Mutations in a nanobody against a cystatin domain-containing protein

The target was the cystatin domain-containing protein from the mayfly Cloeon dipterum, possibly one domain of it.

Target sequence: MSRVVCGGAAPARDASDEVQNVCDQVKPRVEQILGASLTQYRALKYRPQTVAGINYFVKVDTGNGNFLHLRIYKNLKGEVELSGLQEGKTELEEIEYFERHLNFD

Starting nanobody, numbered straight along the chain: EVQLVESGGGLVQAGGSLRLSCAASGFTKGIYKMYWYRQAPGKEREWVAAIESSGRTKYADSVKGRFTISRDNSKNTVYLQMNSLKPEDTAVYYCNVIAEVARGLYKAYWGQGTQVTVSS

Predicted structure:
């Protein structure tokens, strides 16, 4: 086998207002980690992954040519947490699966 | 028990006005952001307006200058004043509240919706 298909994340799609709402829920945590307020915070593309709940991998435009990739977990109760954050992404970099790396403190 | 109670929908002629209200109760943590969304038949639910606890507001381009969101912080109530209504504003309008339910854990709550119908 040349590779294991882990996660099973669906192809990238344009972010809807529902996906933006999911991103908005974790925005306080994103700003806490970045140490900055974000005046632009627009979800562009995302990949969903069905788990016990949903993982969202979302490309977010924060303005001035700056992009983030977020990993957001929504559990079966509809509760949402930020589980990963990648900074320094470029406009053309595609949103892909990446490992959870954030813990609550 | 968390409750969102919407009111103020109805039938109105194009060019008219309506004021929607949404009373939020039963939250154990502070509500930091309140929204109005809408869903027209056969379309995805779309964002209309947002107001933060700070009072900062934002609007979808399609409603800027016609709709005004406001809140009464003492009652956890959000309002949507809709002026210069157009037939394309016809939709079910939903109140949405985002709250922190535990440290770093968030949830969106939705009302049942209130119908707004704008006739030509």
């Amino acid at each position: 086998m040349s590779r294991v298909v882990c996660g099973g994340a669906a192809p990238a799609r344009d972010a809807s207002d529902e996906v933006q709402n999911v991103c908005d829920q974790v925005k306080p945590r994103v700003e806490q980690i970045l140490g900055a307020s974000l005046t632009q915070y627009r979800a562009l593309k995302y990949r969903p992954q069905t788990v016990a709940g949903i993982n969202y991998f979302v490309k977010v435009d924060t303005g001035n040519g700056n992009f983030l990739h977020l990993r957001i977990y929504k559990n079966l109760k509809g509760e949402v947490e930020l589980s990963g954050l990648q900074e320094g992404k470029t406009e053309l970099e595609e949103i892909e699966y990446f490992e959870r790396h954030l813990n609550f403190d | 028990e968390v409750q969102l109670v919407e009111s103020g929908g109805g039938l109105v002629q194009a060019g008219g006005s309506l004021r929607l209200s949404c009373a939020a109760s039963g939250f154990t943590k502070g509500i930091y952001k309140m929204y109005w969304y809408r869903q027209a038949p056969g379309k995805e639910r779309e964002w209309v307006a947002a107001i933060e606890s700070s009072g900062r507001t934002k609007y979808a381009d399609s409603v800027k200058g016609r709709f005004t969101i406001s809140r009464d912080n003492s009652k956890n109530t959000v309002y949507l004043q809709m002026n210069s209504l157009k037939p394309e504003d016809t939709a079910v309008y939903y109140c949405n509240v985002i709250a922190e339910v535990a440290r770093g854990l968030y949830k969106a709550y939705w009302g049942q919706g209130t119908q707004v119908t704008v006739s030509s």

Every structure and every binding effect described here was computed; nothing was measured.

The first candidate carried G30S/A99S/V101I, one change in CDR1 and two in CDR3. Its predicted affinity stood above that of the starting design, so it became the parent. Position 101 was the only one of the three in contact with the target, and isoleucine kept valine's contact with target E79. Residues 30 and 99 had no lasting contact before or after. The binder's R103 lost a side-chain hydrogen bond to the backbone of target D105, so the contacts don't account for the gain. Isoleucine's slightly larger greasy surface may have helped, but the three changes came together.

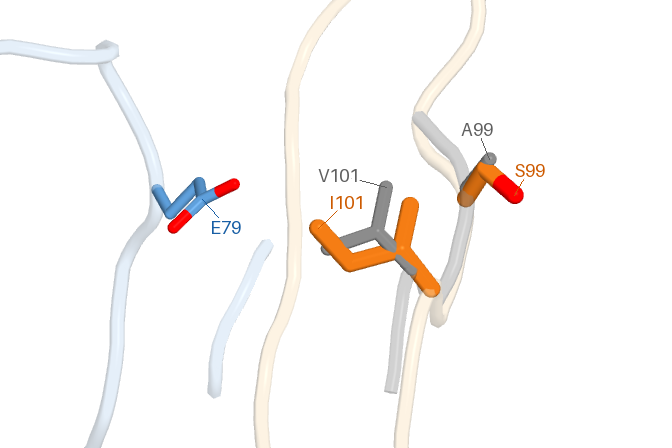
Close-up of V101I and A99S with target residue E79, the old side chains in gray, the new ones in orange and the target in blue. Here and below, any dashes link polar atoms that lie close in one sampled model; the text follows the consensus of the predictions, so the two can differ.

Next came L105N/Y106F/A108Q, all in CDR3. This binder was predicted to end up binding far worse, and the parent was kept. In the parent, L105 lay against target E79. Y106 reached Q25, V26, P28 and R29 and paired backbone to backbone with V80, while A108 touched Q25 and hydrogen-bonded to it through its own backbone. The model gave no dependable placement for the replacements. Swapping a greasy leucine for polar asparagine probably cost something, though the three effects can't be separated.

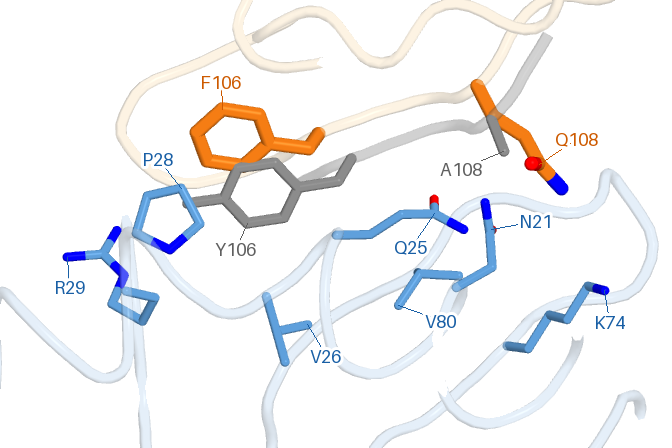
Close-up of Y106F and A108Q with target residues N21, Q25, V26, P28, R29, K74 and V80.

The following candidate combined Y35E in CDR1 with L105S/Y106K in CDR3. With these mutations, the binder was predicted to bind the target much more weakly, and the parent stayed. Y35 had only a light touch on target D24, whereas L105 and Y106 held the E79 and Q25-to-R29 contacts already described. None of the new side chains could be placed reliably. Glutamate at 35 would bring a negative charge towards the negatively charged D24, a likely source of repulsion, but its share of the loss is unknown.

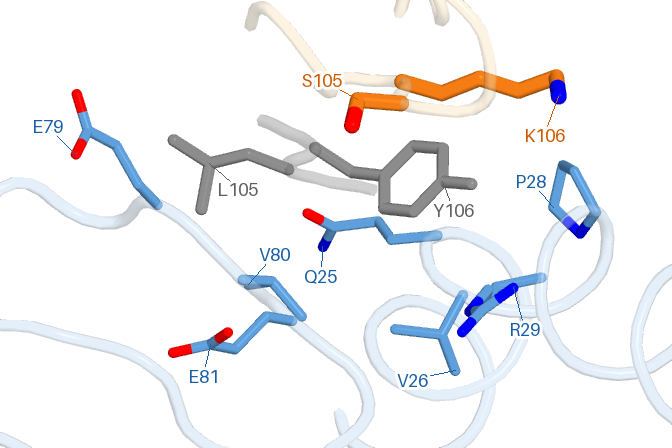
Close-up of Y106K and L105S laid onto the earlier design's pose, with target residues Q25, V26, P28, R29, E79, V80 and E81.

Y35T/I98V/L105P/Y106R was then tried. Making these mutations would probably compromise binding severely, according to the prediction, so the parent was retained. Besides the positions seen before, this set altered I98, which sat against target D24 and Q25. The predicted complex was too uncertain to show what the new residues did. Arginine at 106 gives up tyrosine's aromatic ring and puts a positive charge near target R29, which may have hurt; the other three mutations could have contributed as well.

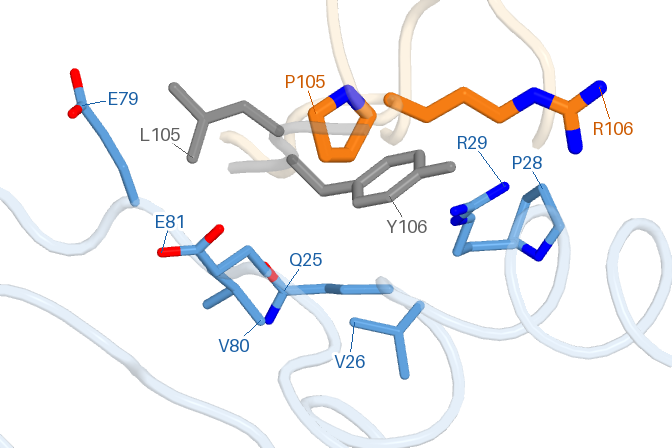
Close-up of Y106R and L105P laid onto the earlier design's pose, with target residues Q25, V26, P28, R29, E79, V80 and E81.

Another candidate carried K29F/K33E in CDR1 and K58N in CDR2. Here the parent was predicted to be by far the better binder of the target, and it kept its place. None of the three lysines had a lasting contact with the target, and the candidate's own interface could not be modelled with any confidence. The contacts therefore don't explain the drop. One possibility is that K33E, which reverses a charge, disfavored binding to a target face rich in acidic residues.

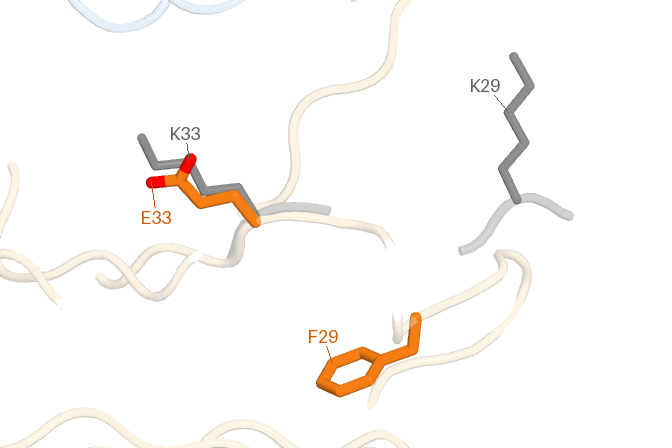
Close-up of K33E and K29F laid onto the earlier design's pose, with no target residue close enough to be drawn.

N96P/I98T/Y106T changed three CDR3 residues at once. The resulting binder was expected to bind the target far less tightly, and the parent was unchanged. N96 had hydrogen-bonded to target N21, I98 had covered D24 and Q25, and Y106 had spanned Q25 to R29. The replacements had no trustworthy position in the model. Proline has no side-chain group for hydrogen bonding, and threonine is much smaller than tyrosine, so lost contacts at several points are a reasonable guess.

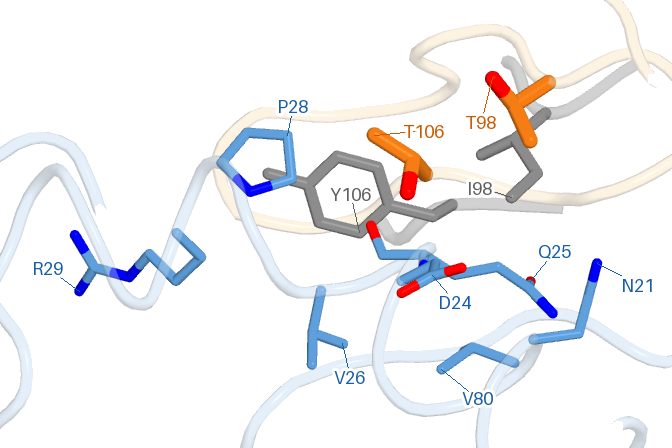
Close-up of Y106T and I98T laid onto the earlier design's pose, with target residues N21, D24, Q25, V26, P28, R29 and V80.

The next candidate, I98V/G104V/L105N/Y106H, also stayed within CDR3. Its predicted affinity stood far below that of the parent, which was carried forward. G104 had made only slight contact with target V80 and E81; the other three positions held the larger contacts described above. No new contacts could be assigned with confidence. Histidine is aromatic but smaller than tyrosine, so it may have covered less of the target, although any of its companions could share the blame.

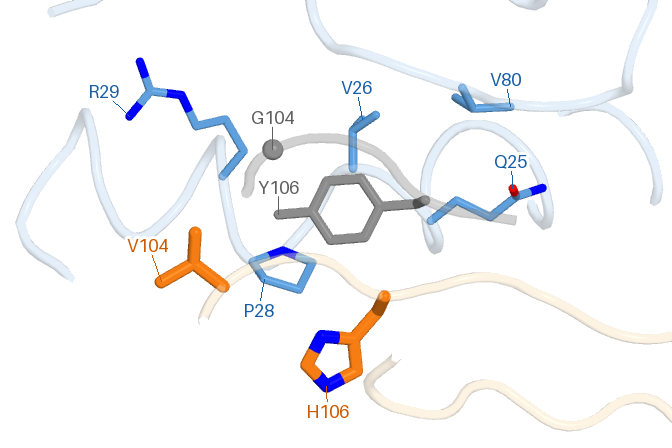
Close-up of Y106H and G104V laid onto the earlier design's pose, with target residues Q25, V26, P28, R29 and V80.

K33A/S54R/A102S/K107G followed, spread over all three CDRs. The binder was predicted to end up binding worse, and the parent held. This time the interface could be modelled. K107's side-chain hydrogen bond to the backbone of target K77 was gone, leaving G107 with a glancing contact to Q25. Elsewhere the binder gained a salt bridge from E52 to target K27, a contact from R56 to T39 and a hydrogen bond from K58 to the T39 backbone. Those gains evidently didn't make up the difference. Glycine has no side chain to replace lysine's bond, which may be part of the reason.

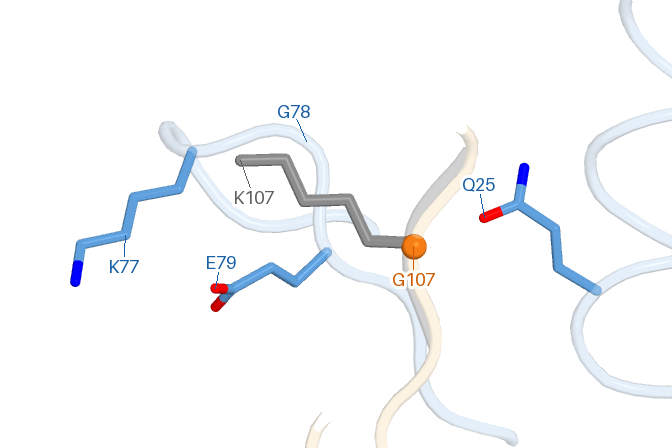
Close-up of K107G with target residues Q25, K77, G78 and E79.

S54G/S99A/I101V came next, the last two restoring residues of the starting design. With them, the binder was predicted to bind the target more weakly, so the parent remained. V101 still touched target E79, but Y106 lost its contact with R29. Positions 54 and 99 stayed clear of the target throughout. Valine's smaller side chain may fill the space near E79 less well, in keeping with the first candidate, but again 101 was not tested alone.

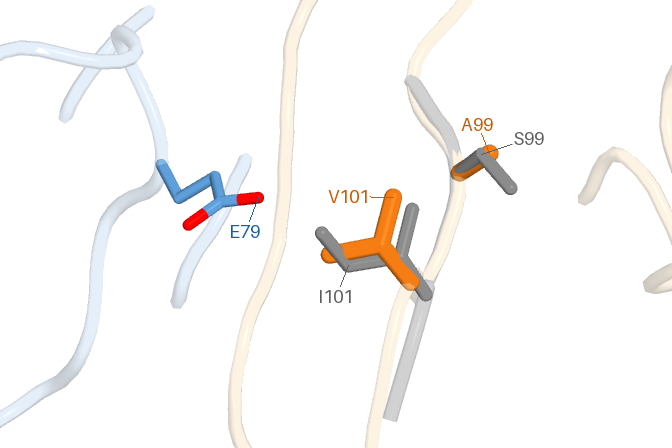
Close-up of I101V and S99A with target residue E79.

The next candidate had a single mutation, Y32H in CDR1. Making it would probably improve binding, by the prediction, and it became the new parent. The effect belongs to this mutation alone, yet neither Y32 in the parent nor H32 had a lasting contact with the target. The contacts give no explanation.

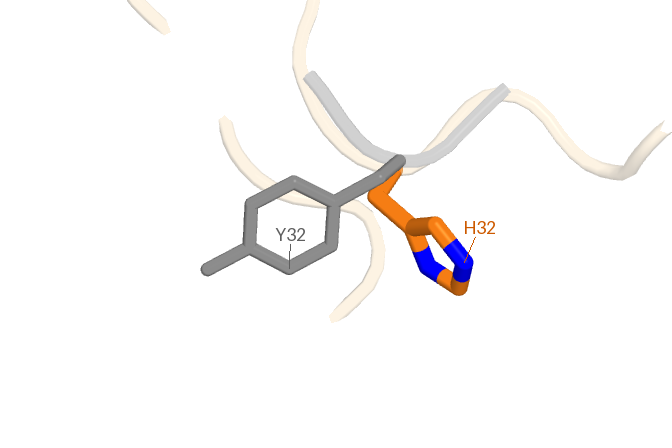
Close-up of Y32H, with no target residue close enough to be drawn.

Onto that parent went K33G/K58N/A102S/K107G. The parent was predicted to be much the better binder, and it was kept. The hydrogen bond from K107 to the K77 backbone disappeared again, K58 gave up a light touch on target T39, and R45 in the framework lost its contact with target E18. In return, H32 reached P28 and E52 formed a salt bridge with K27. Losing lysine's side chain at 107 again looks like a plausible cost, though not a proven one in this group.

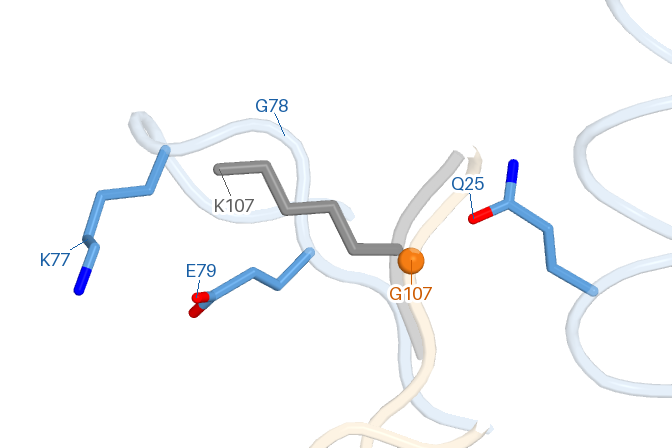
Close-up of K107G with target residues Q25, K77, G78 and E79.

N96P/I101Y/Y106L returned to CDR3. This binder was expected to bind the target far less tightly, leaving the parent in place. The mutations put at risk N96's hydrogen bond to N21, I101's contact with E79 and Y106's broad contact with Q25, V26, P28 and R29. The model could not settle how the new residues would sit. Leucine is greasy but lacks an aromatic ring, which may matter at 106; the bulkier tyrosine at 101 could equally have been at fault.

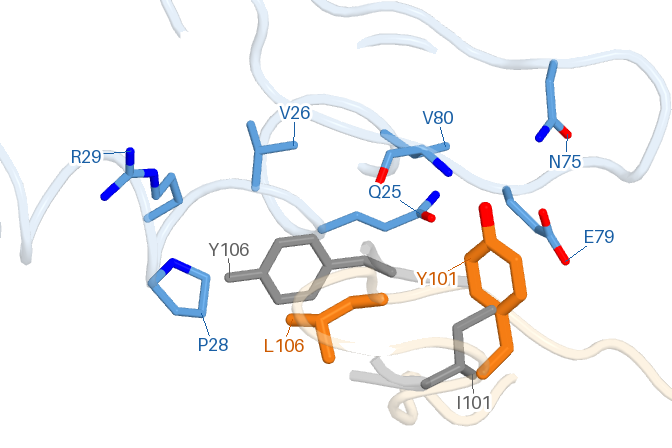
Close-up of Y106L and I101Y laid onto the earlier design's pose, with target residues Q25, V26, P28, R29, N75, E79 and V80.

Y35L/I98K/L105I/A108F was the next combination. Its predicted affinity stood far below the parent's, and the parent was retained. A108 had been close against target Q25, and I98 had rested on D24 and Q25. Nothing reliable can be said of the new contacts. Phenylalanine is far larger than alanine and might not fit at 108, but the candidate doesn't separate that from the changes at 35, 98 and 105.

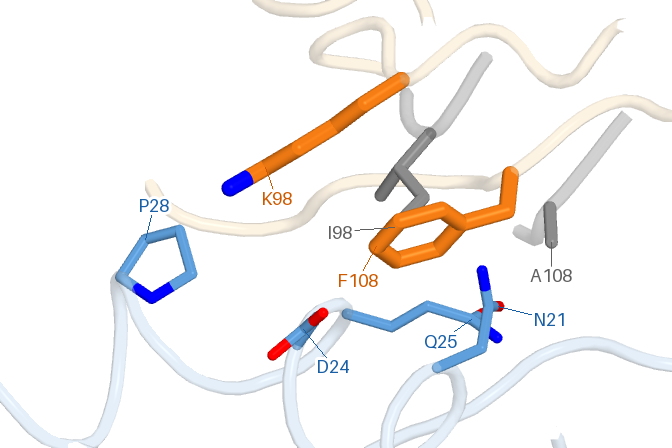
Close-up of I98K and A108F laid onto the earlier design's pose, with target residues N21, D24, Q25 and P28.

Another candidate joined K29F, S53R and K58N to G104N in CDR3. The binder was predicted to end up binding better, and it became the parent. Residues 29 and 53 made no lasting contact before or after, and N58 lost the light touch on T39. The visible gain was at 104: where glycine had only brushed the target, N104 touched target R29 and F104 and its side chain hydrogen-bonded to the F104 backbone. Asparagine's polar side chain offers a likely reason for the improvement, though the other three mutations may have helped.

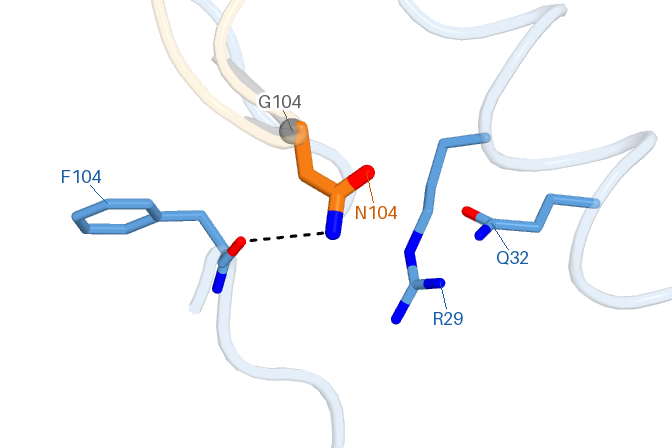
Close-up of G104N with target residues R29, Q32 and F104.

I98Q/I101Y/R103L/K107Y was tried on this new parent. With these mutations, the binder was predicted to bind the target much more weakly, so the parent stood. The parent's I98 and I101 contacted D24, Q25 and E79, R103 lightly touched target F104 and D105, and K107 held the K77 backbone. The replacements could not be positioned with confidence. Polar glutamine is a poor stand-in for greasy isoleucine, one possible cause among four.

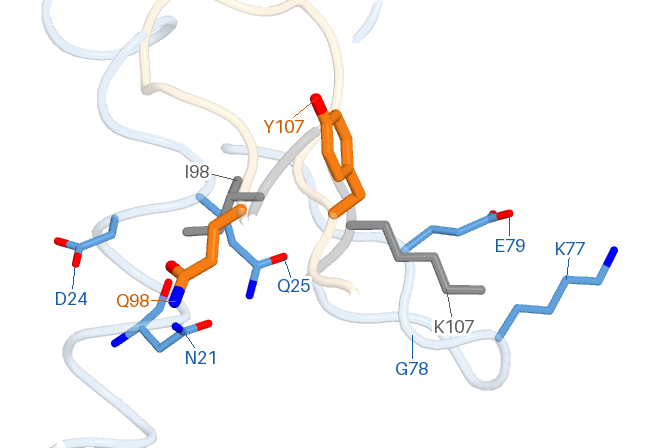
Close-up of I98Q and K107Y laid onto the earlier design's pose, with target residues N21, D24, Q25, K77, G78 and E79.

K107G was then made on its own. This mutation would probably compromise binding badly, according to the prediction, and the parent was kept. Here the loss can be assigned to position 107. Lysine's side chain had hydrogen-bonded to the backbone of target K77; glycine cannot do so, which is the likeliest reason, although the modelled complex was too uncertain to show what took its place.

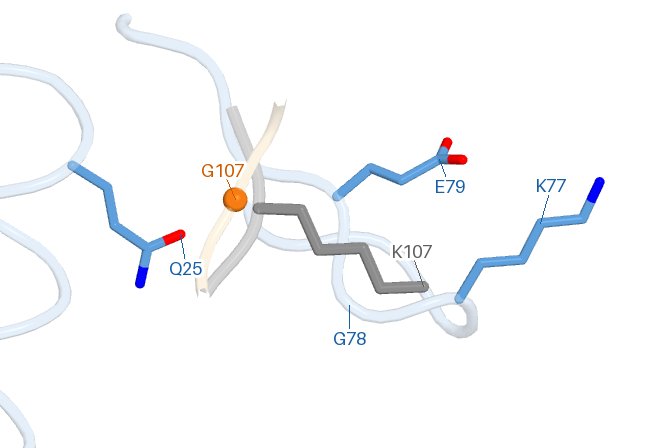
Close-up of K107G laid onto the earlier design's pose, with target residues Q25, K77, G78 and E79.

The next candidate was Y35S/I101V/N104D. The parent was predicted to be by far the better binder, and it went forward unchanged. Y35 now hydrogen-bonded to target D24, and N104 held R29 and the F104 backbone. Neither arrangement could be confirmed after the change. Serine is much smaller than tyrosine and may not have reached D24, but the mutations at 101 and 104 leave this open.

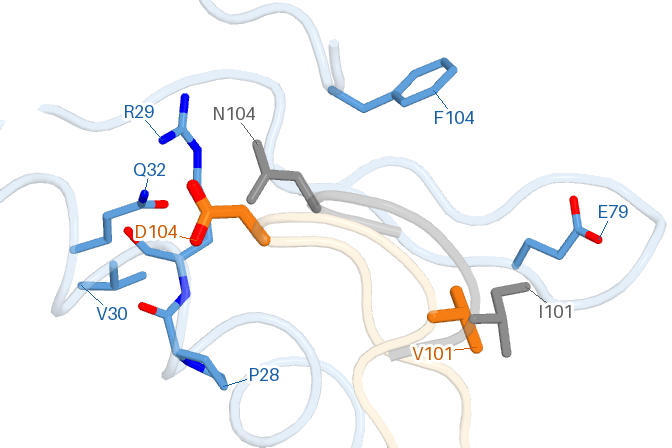
Close-up of N104D and I101V laid onto the earlier design's pose, with target residues P28, R29, V30, Q32, E79 and F104.

Y35Q/I101V/R103Y/N104D followed. This binder was expected to bind the target far less tightly, and the parent remained in place. The same contacts from Y35, I101 and N104 were at stake, along with R103's light touch on F104 and D105, and once more the new interface was unresolved. Aspartate at 104 might have been expected to suit the positive R29, so charge there offers no simple explanation.

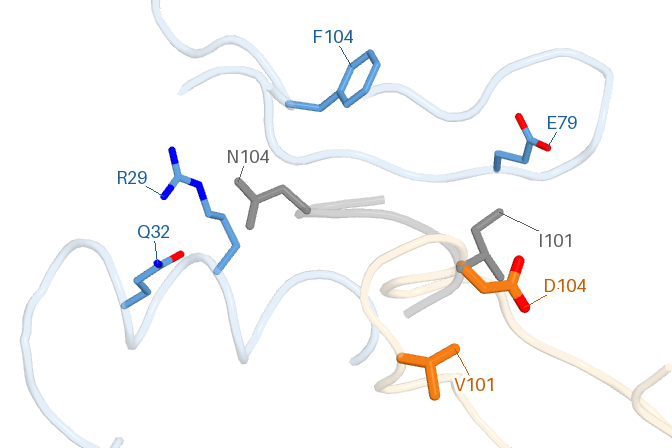
Close-up of N104D and I101V laid onto the earlier design's pose, with target residues R29, Q32, E79 and F104.

The best design was therefore the parent that gained K29F/S53R/K58N/G104N, on top of G30S/A99S/V101I and Y32H. It was predicted to bind far better than the starting nanobody.

Best design: EVQLVESGGGLVQAGGSLRLSCAASGFTFSIHKMYWYRQAPGKEREWVAAIERSGRTNYADSVKGRFTISRDNSKNTVYLQMNSLKPEDTAVYYCNVISEIARNLYKAYWGQGTQVTVSS

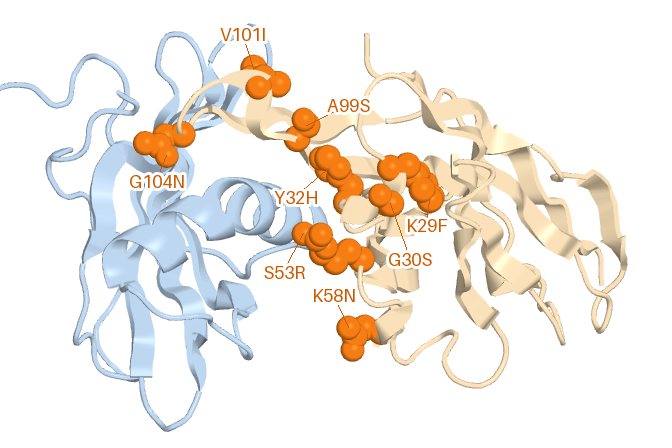
The whole final complex, with the target in pale blue, the binder in pale orange and the side chains that differ from the start as orange spheres.

What this target wants, by these predictions, is a CDR3 that keeps its contacts along the helix residues D24 to R29 and the strand residues G78 to E81. The clearest lesson is at 107: keep lysine, whose side chain bonds to the K77 backbone. Glycine there was predicted to be costly even by itself.

The predictions also favor tyrosine at 106, a greasy leucine at 105, isoleucine at 98 and small alanine at 108. Every candidate that changed any of these was predicted to be far worse, but always with several mutations together, so the individual costs remain unknown. The same doubt applies to N96, which bonds to N21, and to Y35, which bonds to D24. At 101, isoleucine looks modestly preferable to valine, and tyrosine appeared only in candidates that fared badly. At 104, asparagine is the best supported choice; valine and aspartate appeared only in poor combinations.

Away from the direct contacts, histidine at 32 is favored on its own evidence, for reasons the contacts don't reveal. K29F and K58N appeared in both a much weaker and a stronger candidate, so neither is reliably harmful or helpful. Lysine at 33 is the cautious choice, since every set that replaced it was predicted to do worse. The framework residues Y37, E44, R45, W47 and W110 also contact the target, through N21, S16, E18 and D17. They were never mutated, so keeping them is prudent rather than proven.